Researcher: The target is an HTH marR-type domain-containing protein from Candidatus Kaiserbacteria.

Target sequence: MCLIYQQDLENAKFYIGAPTLRSRVLDTARKISKILTYMTRNNVATSPPPTRAETLQNISNAWRGIKQHMHVRIGERVRAERITSLPQCMALGSICARTDMTIKKIAELLGITSPAATQLIQELASQDLVKKVPNPEDSRSLLLHPTAAGKRNLAKTDKIVTQEFEKILTSLTDDELAEYARLTKKIATTIYEK

Starting nanobody, numbered sequentially along the chain: QVQLQESGGGLVQSGGSLRLSCAASRNISIFAELGWYRQAPGNQRELVASILDNGKITYVDSVKGRFTISRDIAENTVYLQMNSLNPEDTAVYYCKGIRLSIFFPLAYWGKGTQVTVSS

Co-folded model of the target and the binder:
Amino acid sequence: MCLIYQQDLENAKFYIGAPTLRSRVLDTARKISKILTYMTRNNVATSPPPTRAETLQNISNAWRGIKQHMHVRIGERVRAERITSLPQCMALGSICARTDMTIKKIAELLGITSPAATQLIQELASQDLVKKVPNPEDSRSLLLHPTAAGKRNLAKTDKIVTQEFEKILTSLTDDELAEYARLTKKIATTIYEK
Amino acid sequence: QVQLQESGGGLVQSGGSLRLSCAASRNISIFAELGWYRQAPGNQRELVASILDNGKITYVDSVKGRFTISRDIAENTVYLQMNSLNPEDTAVYYCKGIRLSIFFPLAYWGKGTQVTVSS
């Protein structure tokens, strides 16, 4: 059985389904993100180069704003198109990717409580996006399998996510995008190698 | 969007060899995992072999030493070399790729290729 996601899932903060933060926080984050992007891109200040600590803070501030923006934009589009929510898609995608999925594993993978995972799966099942089937290796648990409708729903959400991700990256030149890809892969590899 | 297409299946005598190919419509470096699965009649689809982005390979016990998974990034292709075939290897073989979206994994499957091993 493949365990390729464990380190990525240990970094579930990167996948954060936004907490229910208010639109005022989003508006402020959007303004701050715009200013930070402009200053970084245009090299406006003549002050000394930032320290490592200052650079890390700048990255953290920008990352928080980007993450918030993505969750809000995707949530708006998902609701407008009446397809599954992001938490439902996170569960559904995990179910599609593995053959041994259970509610307990969903709770672990998503970093949520067992009752929350049970409710999430119940919602998916009521929409005929997931089926619960007997587990031949453990009669006390149920395996989770996607339906054809579930796979189609997930594909629609992936299209939205991909489009919004591409939109936020249009501010990068091709050279900057290639460097961003190199740097993010370097970071991911370091985490993976413990 | 992303399509996986298997080839190389067919009828082979017991003890024989086959090489399966899985061509991707896009650069296979987008996949965090590539793998081969098989499904015999009346059975559930099972993992045969997988290869991770970092090169780590996994085989199911029943094929270790006989089957070899490999990839050629320049050709956008994943291979399964199957040696010392026996009738129990008869199945439809599927290629699978897993891409990581920002919020969730996505699984892509080929349409499958039949492998039949005669006694």

Modeller: All structures and binding outcomes here are computed predictions, not measurements.

Researcher: With L to I at position 52, I to K at 102 and L to I at 106, does the binder become less sticky?

Modeller: Yes, it is predicted to be far less sticky, with no reliable pose. In CDR3, the binder's I102 lies against target V161 and F165, and its L106 against target L154 and D158. In CDR2, L52 only grazes target Y192. Putting a charged lysine on the greasy V161 patch may be costly, though the three replacements can't be separated.

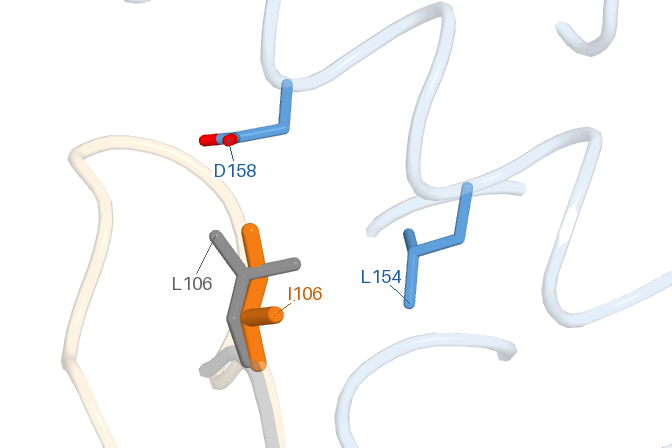
L to I at 106 near target L154 and D158, overlaid on the parent's pose, with the old side chain gray, the new one orange and target residues blue. In every panel, a dashed line is a polar contact in that particular model; the text counts only contacts that most of the models share.

Researcher: Choose a label for K to L at position 96 with L to H at 106: beneficial, detrimental or neutral.

Modeller: Strongly detrimental in the prediction, and no clear pose emerges. The binder's K96, in CDR3, hydrogen-bonds to the backbone of target A97, which a leucine side chain cannot do. Histidine at 106 may also be too polar for target L154.

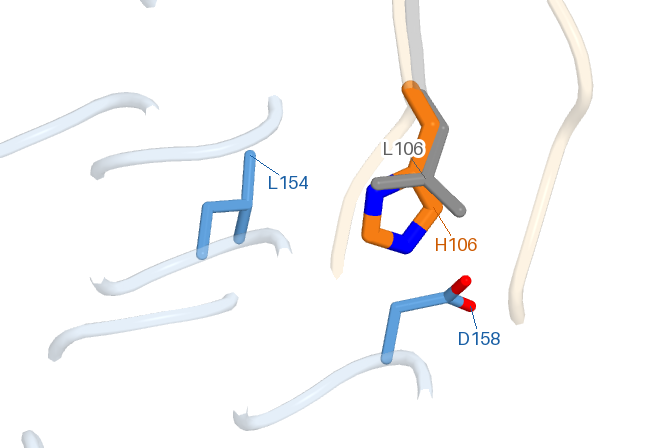
L to H at 106, overlaid on the parent's pose near target L154 and D158.

Researcher: Does binding rise after K to Y at position 96, L to V at 100 and F to A at 104?

Modeller: No, predicted binding falls sharply, leaving the pose uncertain. The binder's F104 rests against target C89, L154, T157 and D158, and alanine would leave most of that space empty. The lysine that bonds to target A97 goes too, while the binder's L100 has no consistent contact to lose.

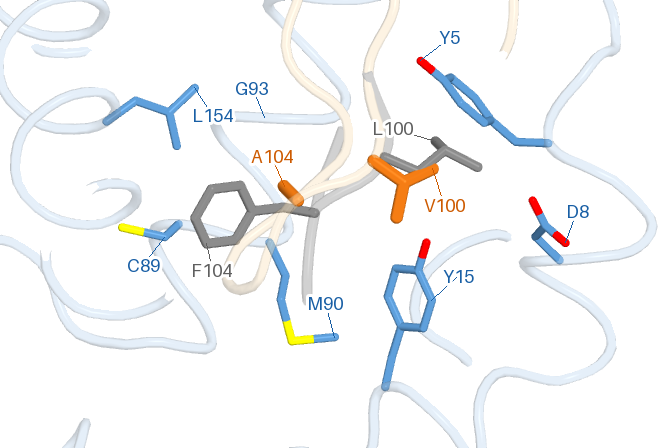
F to A at 104 and L to V at 100, overlaid on the parent's pose near target C89, M90 and L154.

Researcher: Is the binder less sticky with I to R at position 98, F to Y at 103 and F to M at 104?

Modeller: Yes, much less by prediction, and it has no dependable placement. The binder's I98 only brushes target A97, but its F103 nestles against target H71, I74, L86 and V161. Adding a hydroxyl there while swapping the neighbouring ring for flexible methionine plausibly spoils the loop's fit.

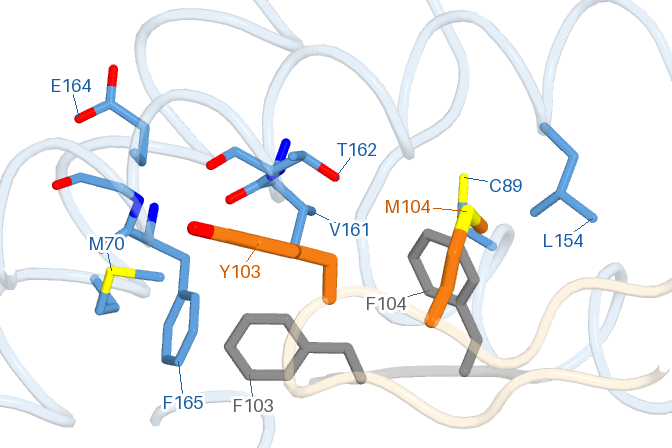
F to Y at 103 and F to M at 104, overlaid on the parent's pose near target C89, L154 and V161.

Researcher: Which label fits L to Y at position 52 with I to L at 102?

Modeller: Beneficial, as modelled, so this variant becomes the parent. The binder's Y52 makes no lasting contact, and L102 meets target V161 and F165 just as isoleucine does. Leucine keeps the site hydrophobic with different branching, and the pose shifts, but the contacts don't explain the gain.

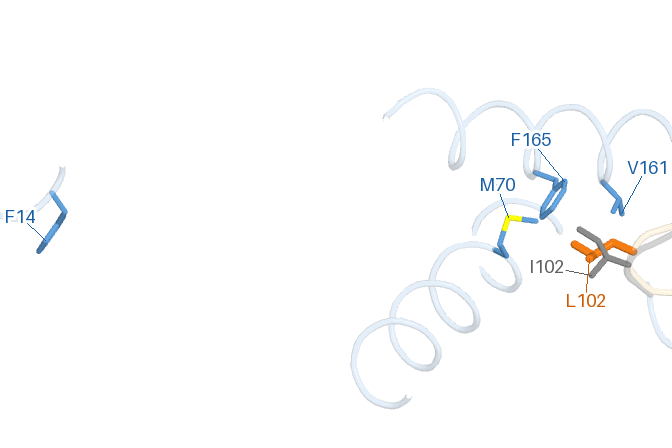
I to L at 102 near target V161 and F165.

Researcher: Does binding rise after T to N at position 58, K to R at 96 and F to N at 103?

Modeller: No, computed binding drops steeply, without a trustworthy pose. The binder's T58, in CDR2, has no stable contact, and arginine could in principle keep the bond to target A97. Asparagine gives up a ring lying against target I74, L86 and V161, but this variant can't assign blame.

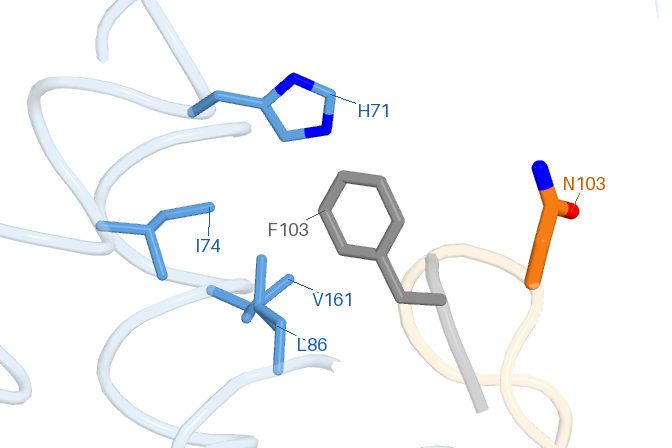
F to N at 103, overlaid on the parent's pose near target I74, L86 and V161.

Researcher: With D to G at position 53, N to Y at 54 and F to N at 103, is it less sticky?

Modeller: Yes, it is expected to be far less sticky, and no pose is convincing. Neither CDR2 residue holds the target steadily in the parent. The only established contacts at stake are those of the binder's F103, though changes in CDR2 shape could matter too.

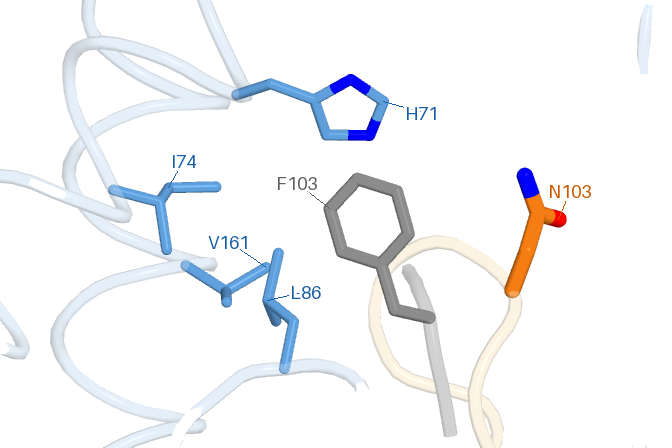
F to N at 103, overlaid on the parent's pose beside target H71, I74, L86 and V161.

Researcher: How would you label I to F at position 98, L to Q at 102 and F to W at 104?

Modeller: Heavily detrimental in the model, with the pose unresolved. The binder's I98 now sits against target A97, and both its replacement and the tryptophan at 104 add bulk where room may be limited. Glutamine also brings a polar amide to target V161 and F165.

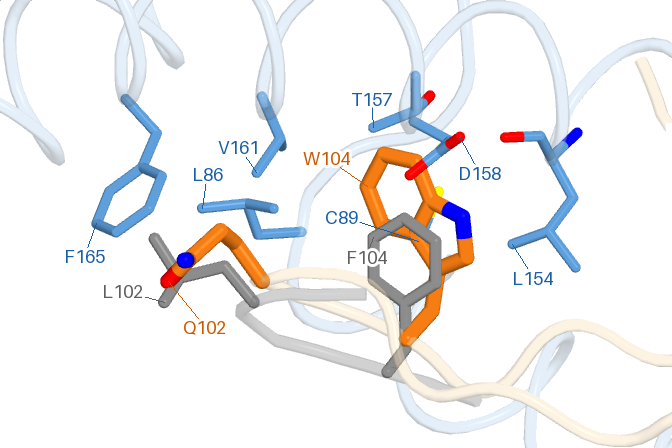
F to W at 104 and L to Q at 102, overlaid on the parent's pose near target L154, V161 and F165.

Researcher: Does binding rise after F to L at position 31, N to Y at 54 and F to N at 103?

Modeller: Yes, predicted binding rises, and this is the new parent. The binder's Y54 now lies against target Y192, while N103 only skims target L86 and M90. The pose shifts: the binder's F104 gains target V161, its framework W109 hydrogen-bonds to the backbone of target C96, and its L102 leaves target F165.

So the ring at 103 is dispensable in this setting. Compared with the earlier variant carrying Y54 and N103, this one keeps D53 and has L31 in CDR1. Position 31 makes no steady contact either way, so any effect it has is probably indirect.

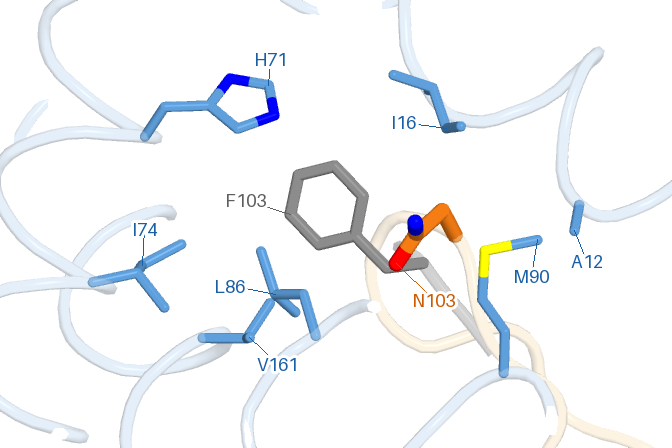
F to N at 103 near target I74, L86, M90 and V161.

Researcher: Does R to Y at position 99, with L to N at 106 and A to W at 107, make it less sticky?

Modeller: Yes, the prediction is far less sticky, with no settled pose. Tyrosine cannot keep the salt bridge from the binder's R99 to target D158, and asparagine strips the hydrophobic cover from target L154. The binder's small A107 fits against target C96 and A97, where tryptophan probably crowds.

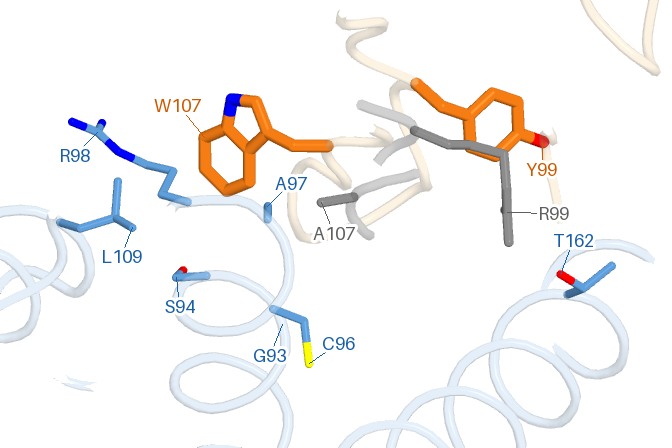
A to W at 107 and R to Y at 99, overlaid on the parent's pose near target C96, A97 and R98.

Researcher: Pick a label for D to N at position 53, N to Y at 103 and P to V at 105.

Modeller: Predicted to be strongly detrimental. The binder's Y103 reaches target I74 and V161, but V105 only grazes target A12 and G93, whereas proline sits snugly on G93. Position 53 loses a faint contact with target K185.

The pose moves. The binder's Q44 gains target E137 and its L102 regains F165, but its R45, Y54 and I98 lose their holds on target T99, Y192 and A97 respectively. Restoring a ring may come at the expense of the wider fit.

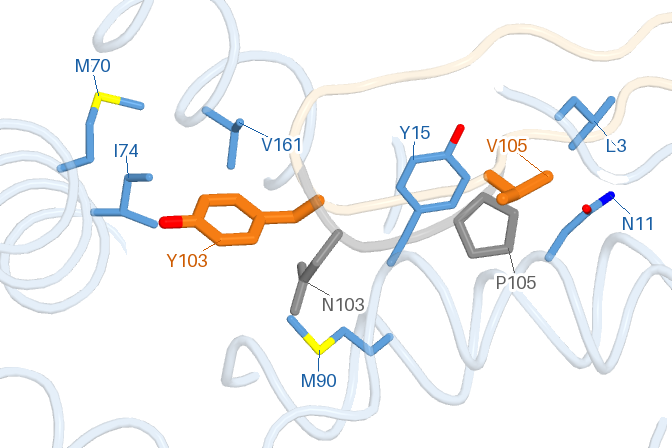
N to Y at 103 and P to V at 105 near target I74, M90 and V161.

Researcher: Does binding rise after D to G at position 53, K to R at 96 and P to E at 105?

Modeller: Yes, it rises in the prediction, and all three carry forward into the new parent. The binder's R96 hydrogen-bonds to the backbone of target A97, which lysine has been only brushing. E105 trades proline's contact with target G93 for a salt bridge to target R98, while G53 has no steady partner.

The binder's Q44, Y54 and L102 gain target E137, A188 and H71 respectively, though its R45 loses a backbone bond to target T99 and its I98 leaves A97. The new polar pairings may help, but none is isolated. G53 and R96 also appear in earlier poor variants, so context seems to matter.

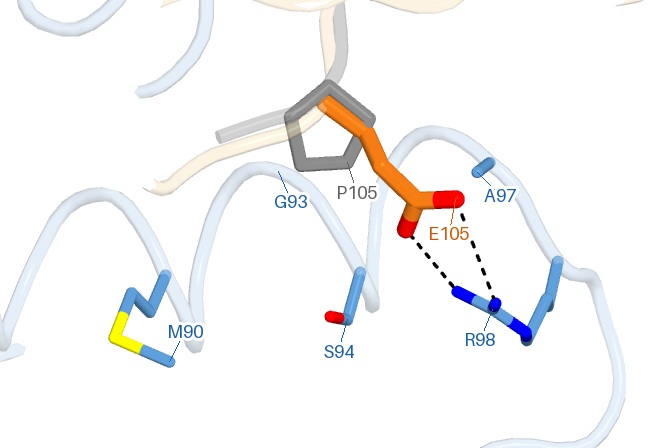
P to E at 105 near target G93, A97 and R98.

Researcher: With F to L at position 104, E to L at 105 and A to G at 107, is it less sticky?

Modeller: Yes, far less as computed, and it has no credible pose. The binder's F104 now spans target L86, C89, M90, L154, T157, D158 and V161, a site leucine probably underfills. The bridge to target R98 goes as well, along with the methyl group facing target C96 and A97.

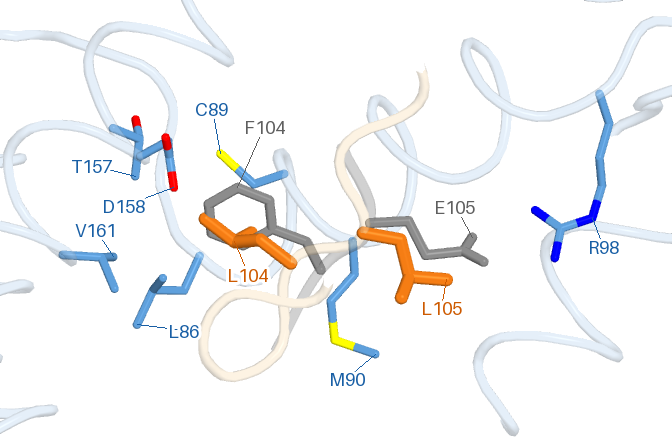
F to L at 104 and E to L at 105, overlaid on the parent's pose near target C89, R98 and V161.

Researcher: What label goes with I to N at position 30 and T to N at 58?

Modeller: Severely detrimental, by prediction. Neither position touches the target consistently, before or after. Yet the binder's Y54 loses target A188, its L102 loses target H71, and its N103 loses a hydrogen bond to the backbone of target L86. These CDR1 and CDR2 residues may help position the contacting loops.

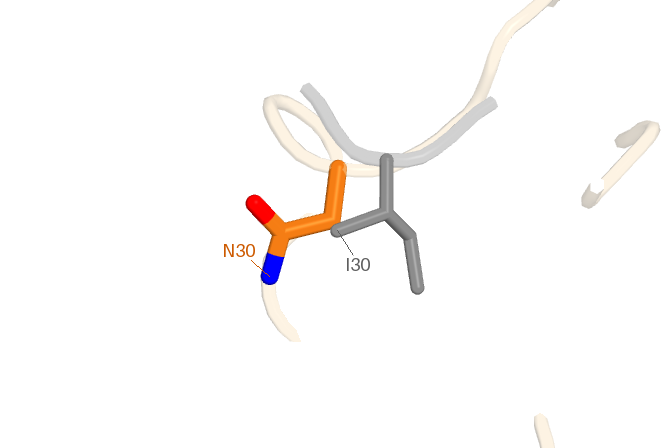
I to N at 30, with no target residue close enough to draw.

Researcher: Does binding rise after I to N at position 30, T to N at 58 and E to P at 105?

Modeller: No, modelled binding falls, so the parent stays. Proline returns to target G93 in place of the R98 bridge. The binder's S101 gains target D158, but its L102 loses target H71 and its N103 lets go of target L86. The drop is milder than with the two asparagines alone, which suggests the salt bridge is not essential.

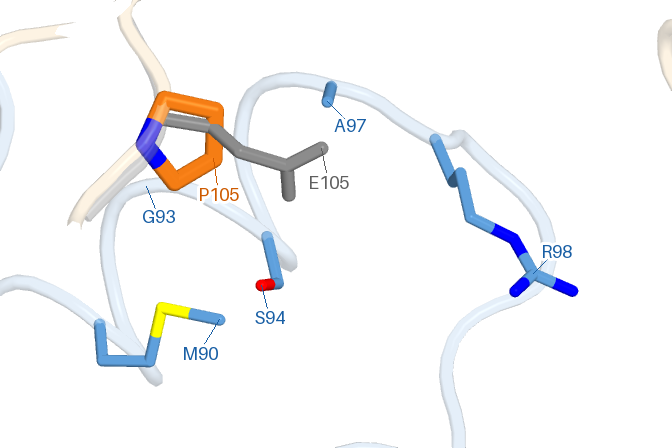
E to P at 105 near target G93 and R98.

Researcher: Is it less sticky with Y to F at position 54, F to Y at 104 and A to V at 107?

Modeller: Yes, it is predicted to be much less sticky, with no firm pose. The binder's Y54, against target A188 and Y192, loses its hydroxyl. Position 104 gains one in a largely hydrophobic site, and valine adds bulk against target C96 and A97. Either of those two additions could disturb a close fit.

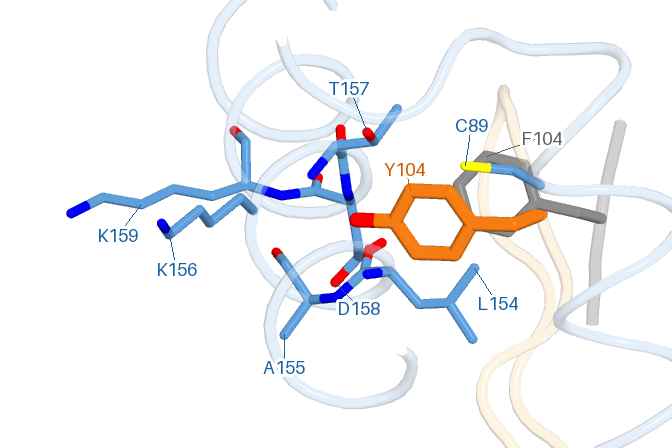
F to Y at 104, overlaid on the parent's pose near target C89, L154, T157 and D158.

Researcher: Which design comes out best overall?

Modeller: The one with L31, Y52, G53, Y54, R96, L102, N103 and E105. It is predicted to bind far better than the start, with moderate confidence in its interface.

Its sequence: QVQLQESGGGLVQSGGSLRLSCAASRNISILAELGWYRQAPGNQRELVASIYGYGKITYVDSVKGRFTISRDIAENTVYLQMNSLNPEDTAVYYCRGIRLSLNFELAYWGKGTQVTVSS

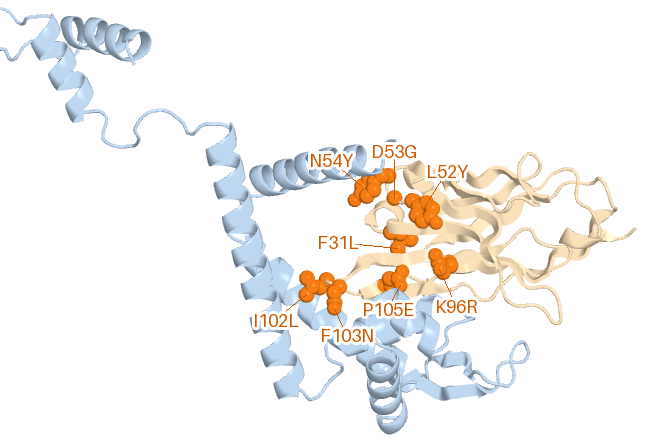
The whole final complex, with the target pale blue, the binder pale orange and side chains that differ from the start as orange spheres.

Researcher: What does this target want from a binder?

Modeller: The predictions favor a CDR3 built around F104, which fills the site between target L86, C89, M90, L154 and V161. Around it they favor aliphatic side chains, L102 by target V161 and L106 by target L154, and a small A107 against target C96 and A97.

The favored polar contacts run from the binder's R99 and S101 to target D158, and from its R96, N103 and W109 to the backbones of target A97, L86 and C96 respectively. Position 105 can use glutamate for target R98 or proline for target G93. Further out, the binder's Y54 covers target A188 and Y192, and its framework Q44 and R45 meet target E137 and T99.

The predictions argue against replacing F104 or R99, putting polar residues at 102 or 106, resizing A107, or pairing asparagines at 30 and 58. Every variant changes several positions at once, so these warnings rest on combinations and don't establish the effect of any single replacement.